# Recognition of a Nucleotidyltransferase Domain by a Helical Minibinder

The surface covered here is one face of a helix, the strand beside it and a little of the nearby loops. Apolar side chains lie among basic and acidic ones, so a binder must offer both greasy packing and well-placed charge. The target is a bacterial polymerase beta nucleotidyltransferase domain-containing protein, from a family whose members transfer nucleotides. Everything reported below about structure and binding was computed; none of it was measured at the bench.

Target sequence: MKKPVSKIVRPSEKERALARLSKRYRLSAFYAFGSRAKDAAALVRRKSGKLARSDRDVDIAVLPDVQVVLSAREKVEISLELEELLGAPRVDLVILPEADPFLALNIVRGELLYANDLDRQARHELYVLRRAGDLIPFKKERIRMIMEEGAR

Starting binder, 90 residues: MSIEEDVDEMIAIYERLEDEGEFISEEDVEEIAEILERIRRGAEESDSEESEKKWRFVKKLFRFMYRQYKKQSKKLDKIYEKFLGPDDED

Predicted starting complex, target first:
């Protein structure tokens, strides 16, 4: 069916599912990163019904709300729900605040799938960029490169 | 011992390691492997949806431990390949 000339943009079914997970587990943002990031983002935005079959995990990160600490059971539950939502055989879940500085940088360079608090999400990304820049052993040229290339 | 008890034991190991934070012992690695094997065998024997869900749960929990401790033990790499490698298309 051809889309009408519509000015209404509705959230996708998968975006609504992420919103429900966000509320249930008190999560501020979801990211996709790694080799499957663009595929996952396209699926979430209604570009496809299922991911292409692949041996590679789908790498997802979550940013919990301020001061939320996820239990072992909650981490696993979220992973399993994301597998079902994405139709993926394996989701590799990372809790963004628990990630080492360079993994965190890789995550925020990926695809933002959903955020319920864009201010918190943006502030956390700035924190990640500053933390990674402070830990690079090279001169301030590395920080400039991050700003130009979306970080490395 | 039941699958549920084995799952609870795996959770207890994970939570202890998270609290202590620094190091995984070879004894911990061996115990994890034994628990994973027991749960896998139990799930295969029962061939039930509930058992399969518990097996998936424990595999996910192990992935969190593996990510944190993989540089400390090459045995963890072998465990990962055995239980979570490409052959495991679950």
């Amino acid at each position: 069916m051809k889309k009408p000339v519509s000015k209404i943009v509705r959230p996708s079914e998968k975006e609504r599912a992420l919103a429900r997970l966000s509320k249930r587990y008190r999560l501020s943002a979801f990211y996709a990163f790694g080799s499957r990031a663009k595929d996952a983002a396209a699926l979430v935005r209604r570009k496809s019904g299922k991911l292409a079959r692949s041996d590679r995990d789908v790498d997802i990160a979550v940013l919990p709300d301020v001061q939320v600490v996820l239990s072992a059971r909650e981490k696993v539950e979220i992973s399993l729900e994301l597998e079902e939502l994405l139709g993926a055989p394996r989701v590799d879940l990372v809790i963004l605040p628990e990630a080492d500085p360079f993994l965190a940088l890789n995550i925020v360079r990926g695809e933002l799938l959903y955020a319920n608090d864009l201010d918190r999400q943006a502030r956390h990304e700035l924190y990640v960029l500053r933390r990674a820049g402070d830990l690079i052993p090279f001169k301030k040229e590395r920080i400039r490169m991050i700003m130009e290339e979306g970080a490395r | 011992m039941s699958i549920e008890e084995d799952v609870d034991e795996m959770i207890a190991i994970y939570e202890r390691l998270e609290d202590e934070g620094e190091f995984i012992s070879e004894e911990d690695v061996e115990e994890i492997a034994e628990i994973l094997e027991r749960i896998r065998r139990g799930a295969e024997e029962s061939d039930s949806e509930e058992s399969e869900k518990k097996w998936r749960f424990v595999k996910k929990l192990f992935r969190f431990m593996y990510r944190q401790y993989k540089k400390q033990s090459k045995k963890l790499d072998k465990i990962y390949e055995k239980f979570l490698g490409p052959d495991d298309e679950d």

On the target, the helix supplies Ala72, Arg73, Lys75, Val76, Ser79, Leu80 and Glu83, the strand supplies Arg90 to Val94, and a loop supplies Asp57. Two binder helices met this surface in the starting model. Helix 1 placed Asp8 and Ile11 against target Arg73, and Tyr14 and Glu18 near target Lys75. Helix 3 ran from Arg56 to Arg67, with Phe57, Lys60 and Leu61 over target Val76, and Arg63 and Arg67 paired with target Asp92. Each variant below is compared with the parent sequence, the best design up to that point.

## 1. F57D/L61I/D88S

The first variant combined two swaps on helix 3 with one in the C-terminal loop. The predicted effect on target engagement was a large reduction relative to the parent sequence, which was retained. In the parent, binder Phe57 packed on target Arg73 and Val76, Leu61 packed on Val76, and Asp88 grazed Arg90. The variant could not be placed reliably on the target, so its new contacts are unknown. A likely factor is Asp57, which put a small, charged group where an aromatic ring had met Val76.

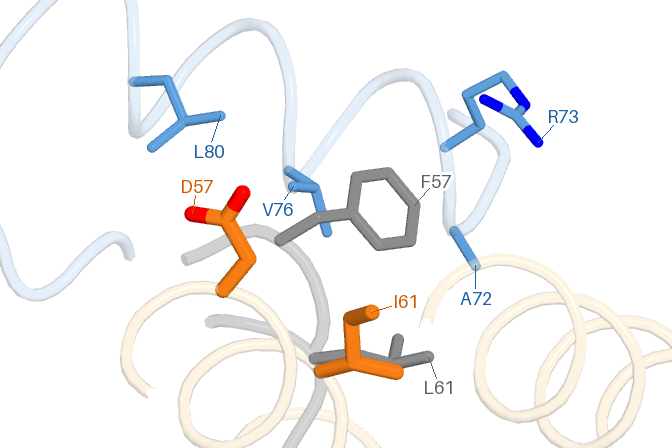
F57D and L61I near target Arg73, Val76 and Leu80, with the old side chains in gray, the new ones in orange and the target's residues in blue. Throughout, dashed lines are the polar contacts of just the one model drawn; the description keeps to bonds found in a majority of the models.

## 2. E15F/F57A/R67Y

This variant altered helix 1 at position 15 and helix 3 at positions 57 and 67. Under these swaps, predicted binding to the target was far worse, and the parent sequence stood. Glu15 had only brushed target Ala72. Phe57 had packed on Arg73 and Val76, while Arg67 had formed a salt bridge with Asp92 and a hydrogen bond to the backbone of Leu93. No dependable pose emerged. Tyr67 carries no positive charge to pair with Asp92, which probably contributed, though Ala57 also removed an aromatic ring.

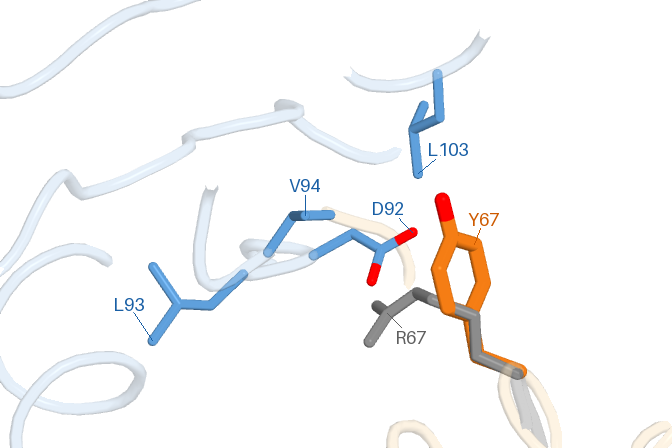
R67Y laid onto the earlier design's pose, near target Asp92, Leu93 and Val94.

## 3. L61N/R63F/D88N

Here two helix 3 residues and one loop residue were swapped. The modelled affinity of the binder, with the parent sequence as reference, was maintained, and the swaps were not carried forward. Asn61 still packed on target Val76. Arg63 had bridged target Asp57 and Asp92 while lying close to the like-charged Arg90; Phe63 instead packed on Arg90 and Asp92. Binder Tyr80 gained a hydrogen bond to Arg90, and Tyr14 lost one to Lys75. Phe63 may have been tolerated because its bulk preserved contact with the strand.

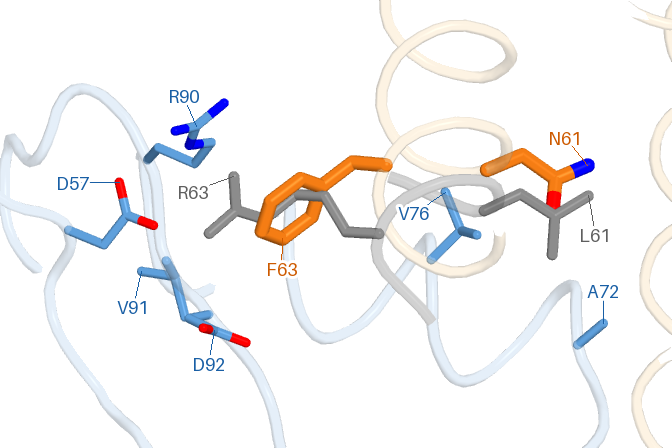
R63F and L61N near target Asp57, Val76, Arg90 and Asp92.

## 4. E4M/D8E/F57Q/L61Q

Two acidic residues on helix 1 and two apolar ones on helix 3 were swapped together. Target engagement was predicted to be greatly reduced relative to the parent sequence, which remained in place. Glu4 had grazed target Arg73 and Asp8 had formed a salt bridge with it; Phe57 and Leu61 had both packed on Val76. The variant's pose was too uncertain to interpret. Polar Gln57 is a plausible contributor, since it replaced an aromatic ring over Val76, but the four swaps cannot be separated.

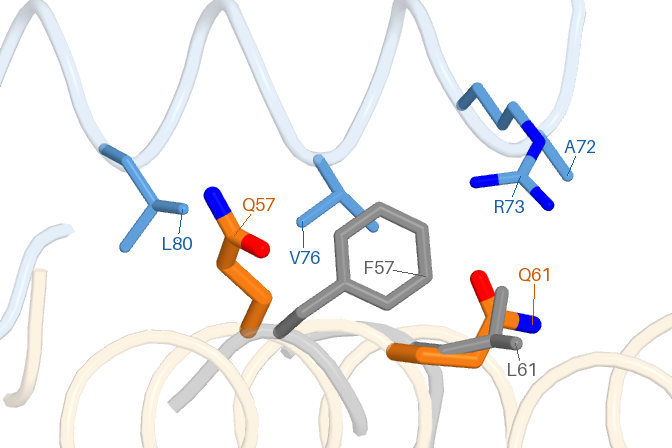
F57Q and L61Q laid onto the earlier design's pose, near target Arg73, Val76 and Leu80.

## 5. F23P/R63K/F83N

This variant changed a loop residue, a helix 3 residue and a helix 4 residue. Under these swaps, predicted binding was better, and the variant became the new parent sequence. Positions 23 and 83 stood clear of the target before and after. Lys63 kept the salt bridge with target Asp57 but merely packed on Asp92, which Arg63 had also bridged; the close approach to Arg90 disappeared. These contacts do not clearly explain the gain, and it cannot be assigned to any one swap.

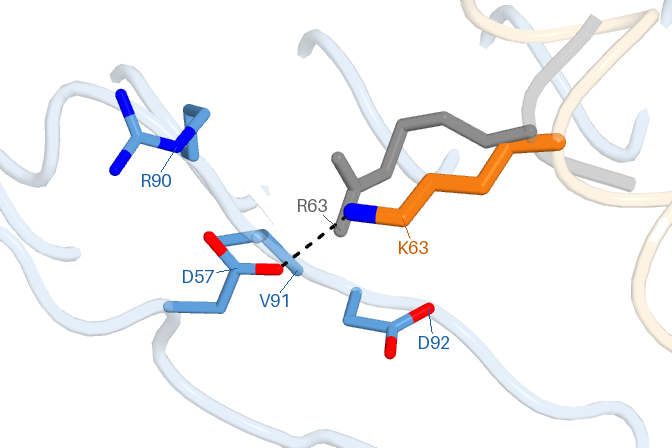
R63K near target Asp57, Arg90 and Asp92.

## 6. V7F/E18L/R56Y/D87G

Four swaps fell on helix 1, helix 3 and the C-terminal loop. With the new parent as reference, the computed affinity decreased sharply, and none of the four was kept. Val7 had grazed target Arg73. Glu18 had formed a salt bridge with Lys75, and Arg56 one with Glu83 while also packing on Leu80. Asp87 had used its backbone to hydrogen-bond with Arg90. The model offered no trustworthy arrangement for the variant. Replacing two charged residues that faced opposite charges probably weakened the fit.

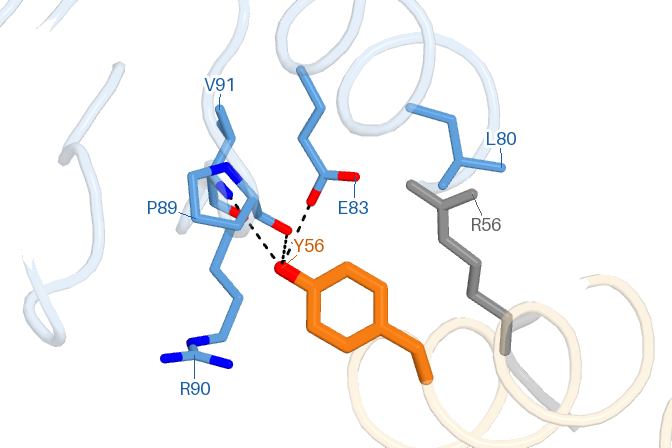
R56Y near target Leu80, Glu83 and Arg90.

## 7. M1P/I11M/K63R

The swaps here were at the N-terminus, in helix 1 and in helix 3. Relative to the parent sequence, target engagement was predicted to be much reduced, so the parent was unchanged. Residue 1 made no lasting contact in either form, and Met11 still packed on target Arg73. Arg63, however, only skimmed Asp57 and Arg90, losing the salt bridge Lys63 had made with Asp57. Asp8 also lost its bridge to Arg73. The weaker charge pairing may have contributed.

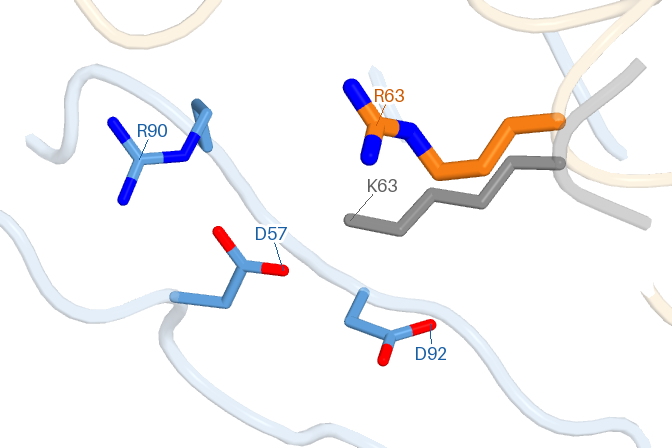
K63R near target Asp57, Arg90 and Asp92.

## 8. I11Q/F57Y/K60H/D87R

This variant joined one helix 1 swap, two on helix 3 and one in the loop. Predicted binding to the target was essentially unaffected, and the parent sequence was retained. Gln11 still packed on target Arg73, but Tyr57 kept only Val76. His60 packed on Val76, Ser79, Leu80 and Glu83, with a hydrogen bond to Glu83 in place of the salt bridge made by Lys60. Contacts from Asp8, Glu15 and residue 87 were lost. The broad contact retained by His60 may have helped to offset them.

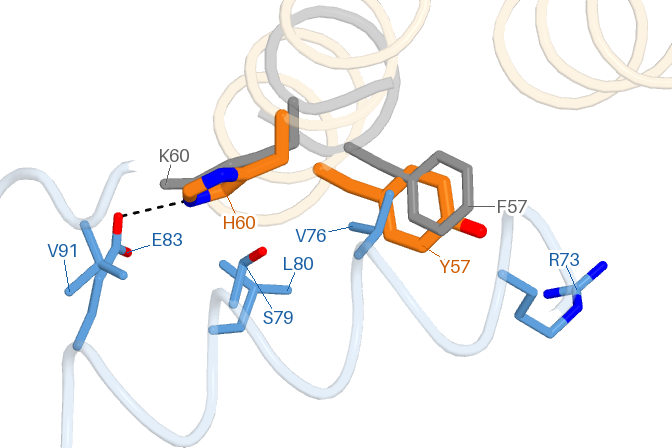
K60H and F57Y near target Arg73, Val76, Leu80 and Glu83.

## 9. I11M/K63R/R67K

One helix 1 residue and two basic helix 3 residues were swapped. The modelled affinity, with the parent sequence as reference, fell by a large margin, and the variant was set aside. Met11 still packed on target Arg73. Lys67 kept the salt bridge with Asp92 but lost the hydrogen bond to the backbone of Leu93. Arg63 lay near the like-charged Arg90 without an acidic partner, a plausible source of strain. Tyr14 and Arg56 also lost contacts, with Lys75 and Leu80 respectively.

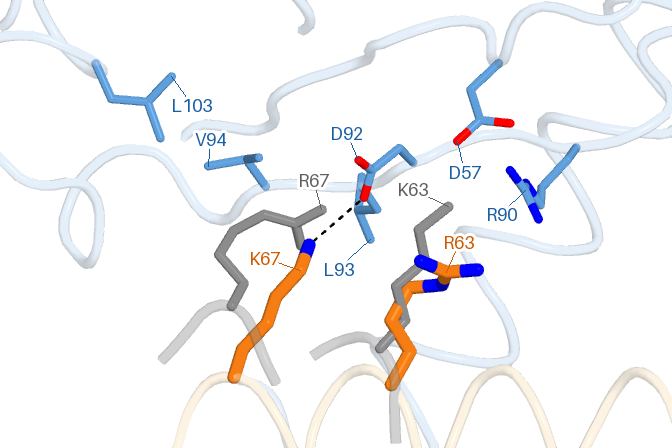
R67K and K63R near target Asp57, Arg90, Asp92 and Leu93.

## 10. K60M/K63R/Y80F

Two helix 3 swaps were combined with one on helix 4. Target engagement was predicted to improve relative to the parent sequence, and all three swaps were carried forward. Met60 gave up the salt bridge with target Glu83 and the hydrogen bond to the Val91 backbone, yet still packed on Val76, Ser79, Leu80 and Glu83. Arg63 now bridged Glu83 and Asp92 and hydrogen-bonded to the Val91 backbone, while Phe80 grazed Arg90. Tyr14, Glu18 and Arg56 each lost a contact. Apolar Met60 probably suits Val76 and Leu80, but its share of the gain is unknown.

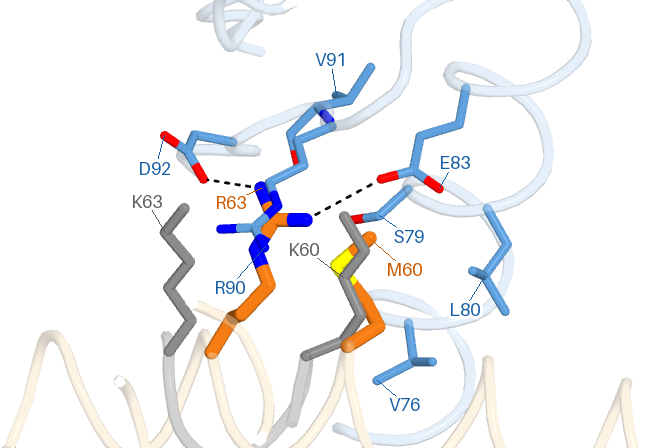
K60M and K63R near target Val76, Leu80, Glu83, Arg90 and Asp92.

## 11. F57Y/F80L/P86A

The swaps were on helix 3, on helix 4 and in the C-terminal loop. Under them, predicted binding was far worse, and the parent sequence stayed. Phe57 had packed on target Arg73, Val76 and Leu80; Tyr57 retained only Val76. Leu80 lost the slight touch Phe80 had made on Arg90, and residue 86 was clear of the target throughout. The reduced packing at position 57 may have mattered, but Tyr57 had been tolerated in variant 8, so the cause remains open.

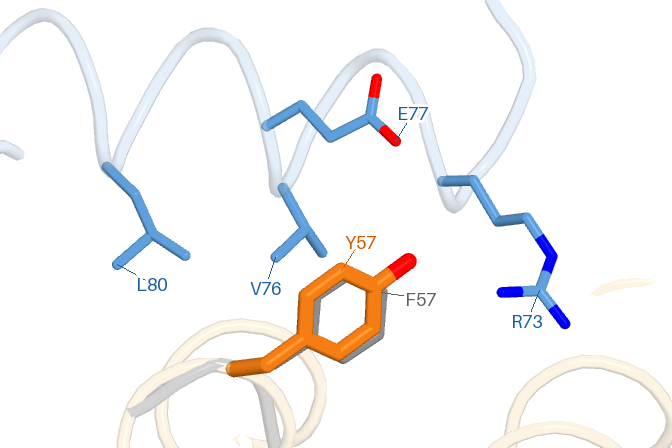
F57Y near target Arg73, Val76 and Leu80.

## 12. M60T/R63W/R67I

All three swaps lay on the helix 3 face that meets the target. The predicted affinity dropped steeply against the parent sequence, which was kept. Thr60 reached only target Val76, whereas Met60 had also covered Ser79, Leu80 and Glu83. Trp63 packed on Asp92 but lost the salt bridges and backbone hydrogen bond of Arg63. Ile67 made no lasting contact. An uncharged side chain at position 67 cannot form a salt bridge with Asp92, a likely part of the loss.

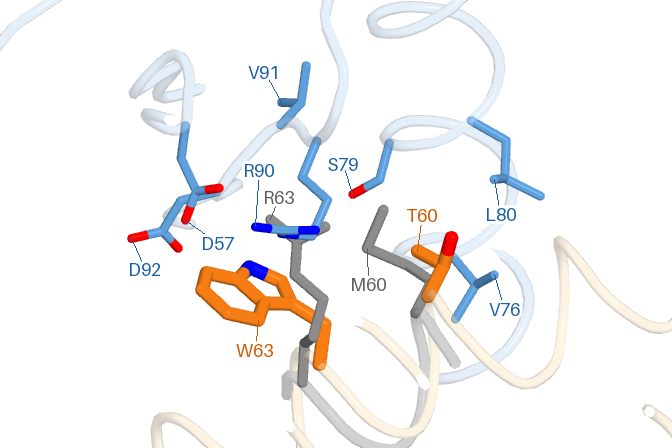
M60T and R63W near target Val76, Leu80, Arg90 and Asp92.

## 13. S2T/G85I/P86A

These swaps sat at the N-terminus and in the loop after helix 4. Target engagement was predicted to be comparable to that of the parent sequence, and the swaps were not adopted. None of the three positions held a steady contact before or after. The one recorded shift was at Arg63, whose salt bridge moved from target Glu83 to Asp57. The small effect is consistent with the swaps lying away from the interface.

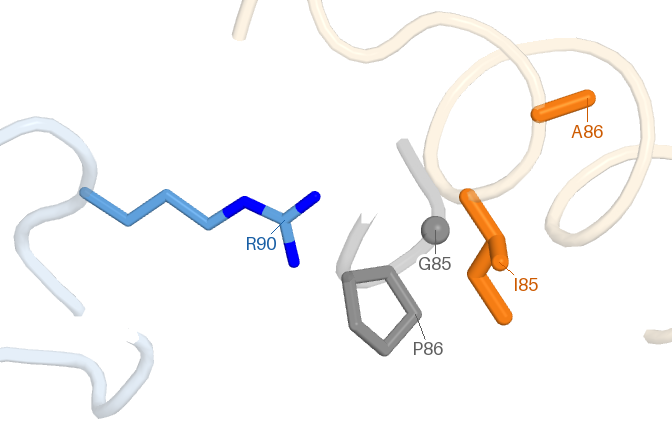
G85I and P86A in the region of target Arg90.

## 14. I3L/M60Q/L84V/E89A

One swap fell on each of helices 1, 3 and 4, and one in the final loop. Predicted binding was plainly worse, and the parent sequence was retained. Positions 3 and 89 did not engage the target, and Val84 grazed Arg90 much as Leu84 had. Gln60 gained hydrogen bonds to target Ser79 and to the Val91 backbone, but no longer packed on Leu80 or Glu83. Polar Gln60 probably matched the apolar part of this surface less well than Met60.

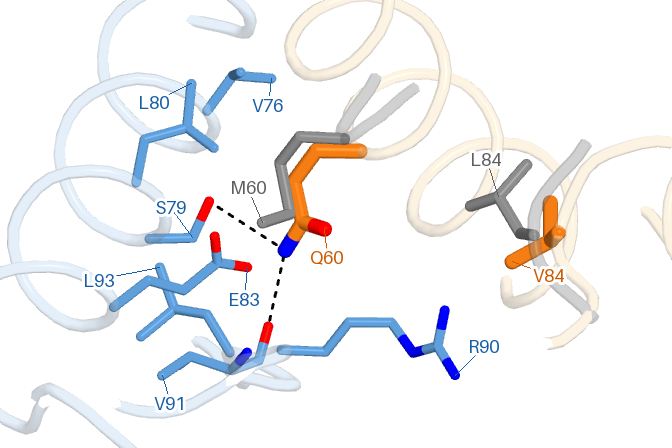
M60Q and L84V near target Val76, Ser79, Leu80 and Arg90.

## 15. D19R/G21R/E27A/R67K

Three swaps near the first turn and on helix 2 accompanied one on helix 3. The computed affinity, with the parent sequence as reference, increased, and the four swaps were accepted. Residues 19, 21 and 27 touched nothing on the target in either form. Lys67 preserved both the salt bridge with target Asp92 and the hydrogen bond to the Leu93 backbone. Binder Glu4 gained a salt bridge with Arg73, which may have helped, although the contacts do not show which swap was responsible.

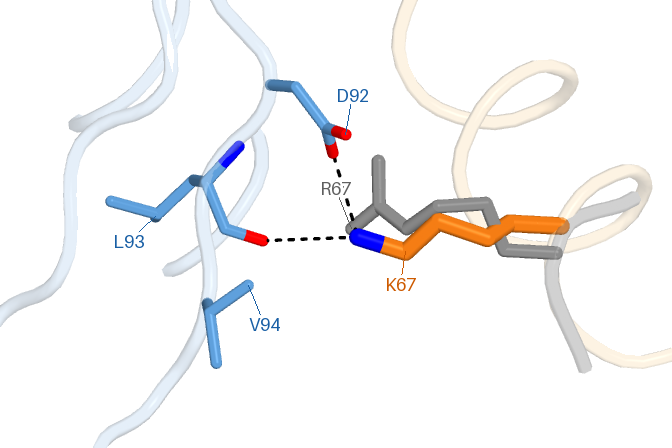
R67K near target Asp92, Leu93 and Val94.

## The final design

The variant from section 15 was the overall best, and it was predicted to bind far better than the starting design. Position 63 had returned to its original Arg after a spell as Lys.

Final binder: MSIEEDVDEMIAIYERLEREREPISEADVEEIAEILERIRRGAEESDSEESEKKWRFVKMLFRFMYKQYKKQSKKLDKIFEKNLGPDDED

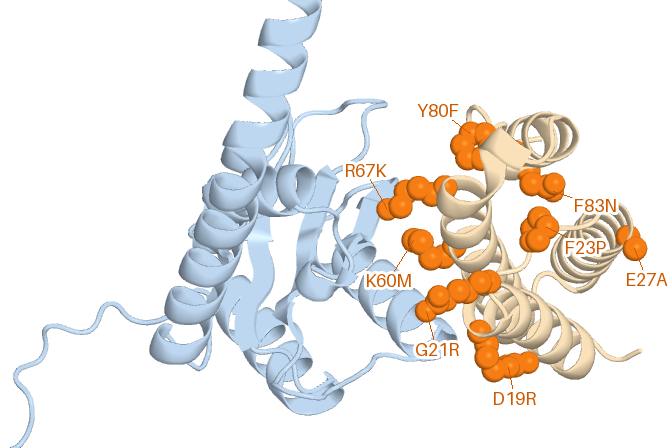
The whole final complex, with the target in pale blue, the binder in pale orange and the side chains that differ from the start as orange spheres.

## What this target wants from a binder

The predictions favor a helix 3 that lays apolar side chains along the target helix and basic ones toward Asp92. At position 57 they favor Phe: Asp, Ala and Gln all appeared in much weaker variants, and Tyr gave mixed results. At position 60, Met is favored for packing on Val76 and Leu80. His was tolerated in an earlier background, while Thr and Gln accompanied losses. Position 61 is less strict, since Asn was tolerated beside Val76.

Position 67 calls for a positive charge opposite Asp92. Tyr and Ile accompanied large losses; Lys appeared in both a weak and a strong variant, so its surroundings matter. Position 63 also depends on context. Arg and Lys both occurred in improved designs, but Arg did poorly in two variants where it found no firm partner.

On helix 1, acidic residues at positions 4 and 8 suit Arg73. Ile11 is the safer choice beside them, because Met11 was present in two much weaker variants, though never tested alone. The main things to avoid are small or polar replacements for Phe57, loss of charge at position 67, and an Arg63 left facing Arg90 without a compensating contact. Most swaps were tested in groups, so these remain preferences rather than rules.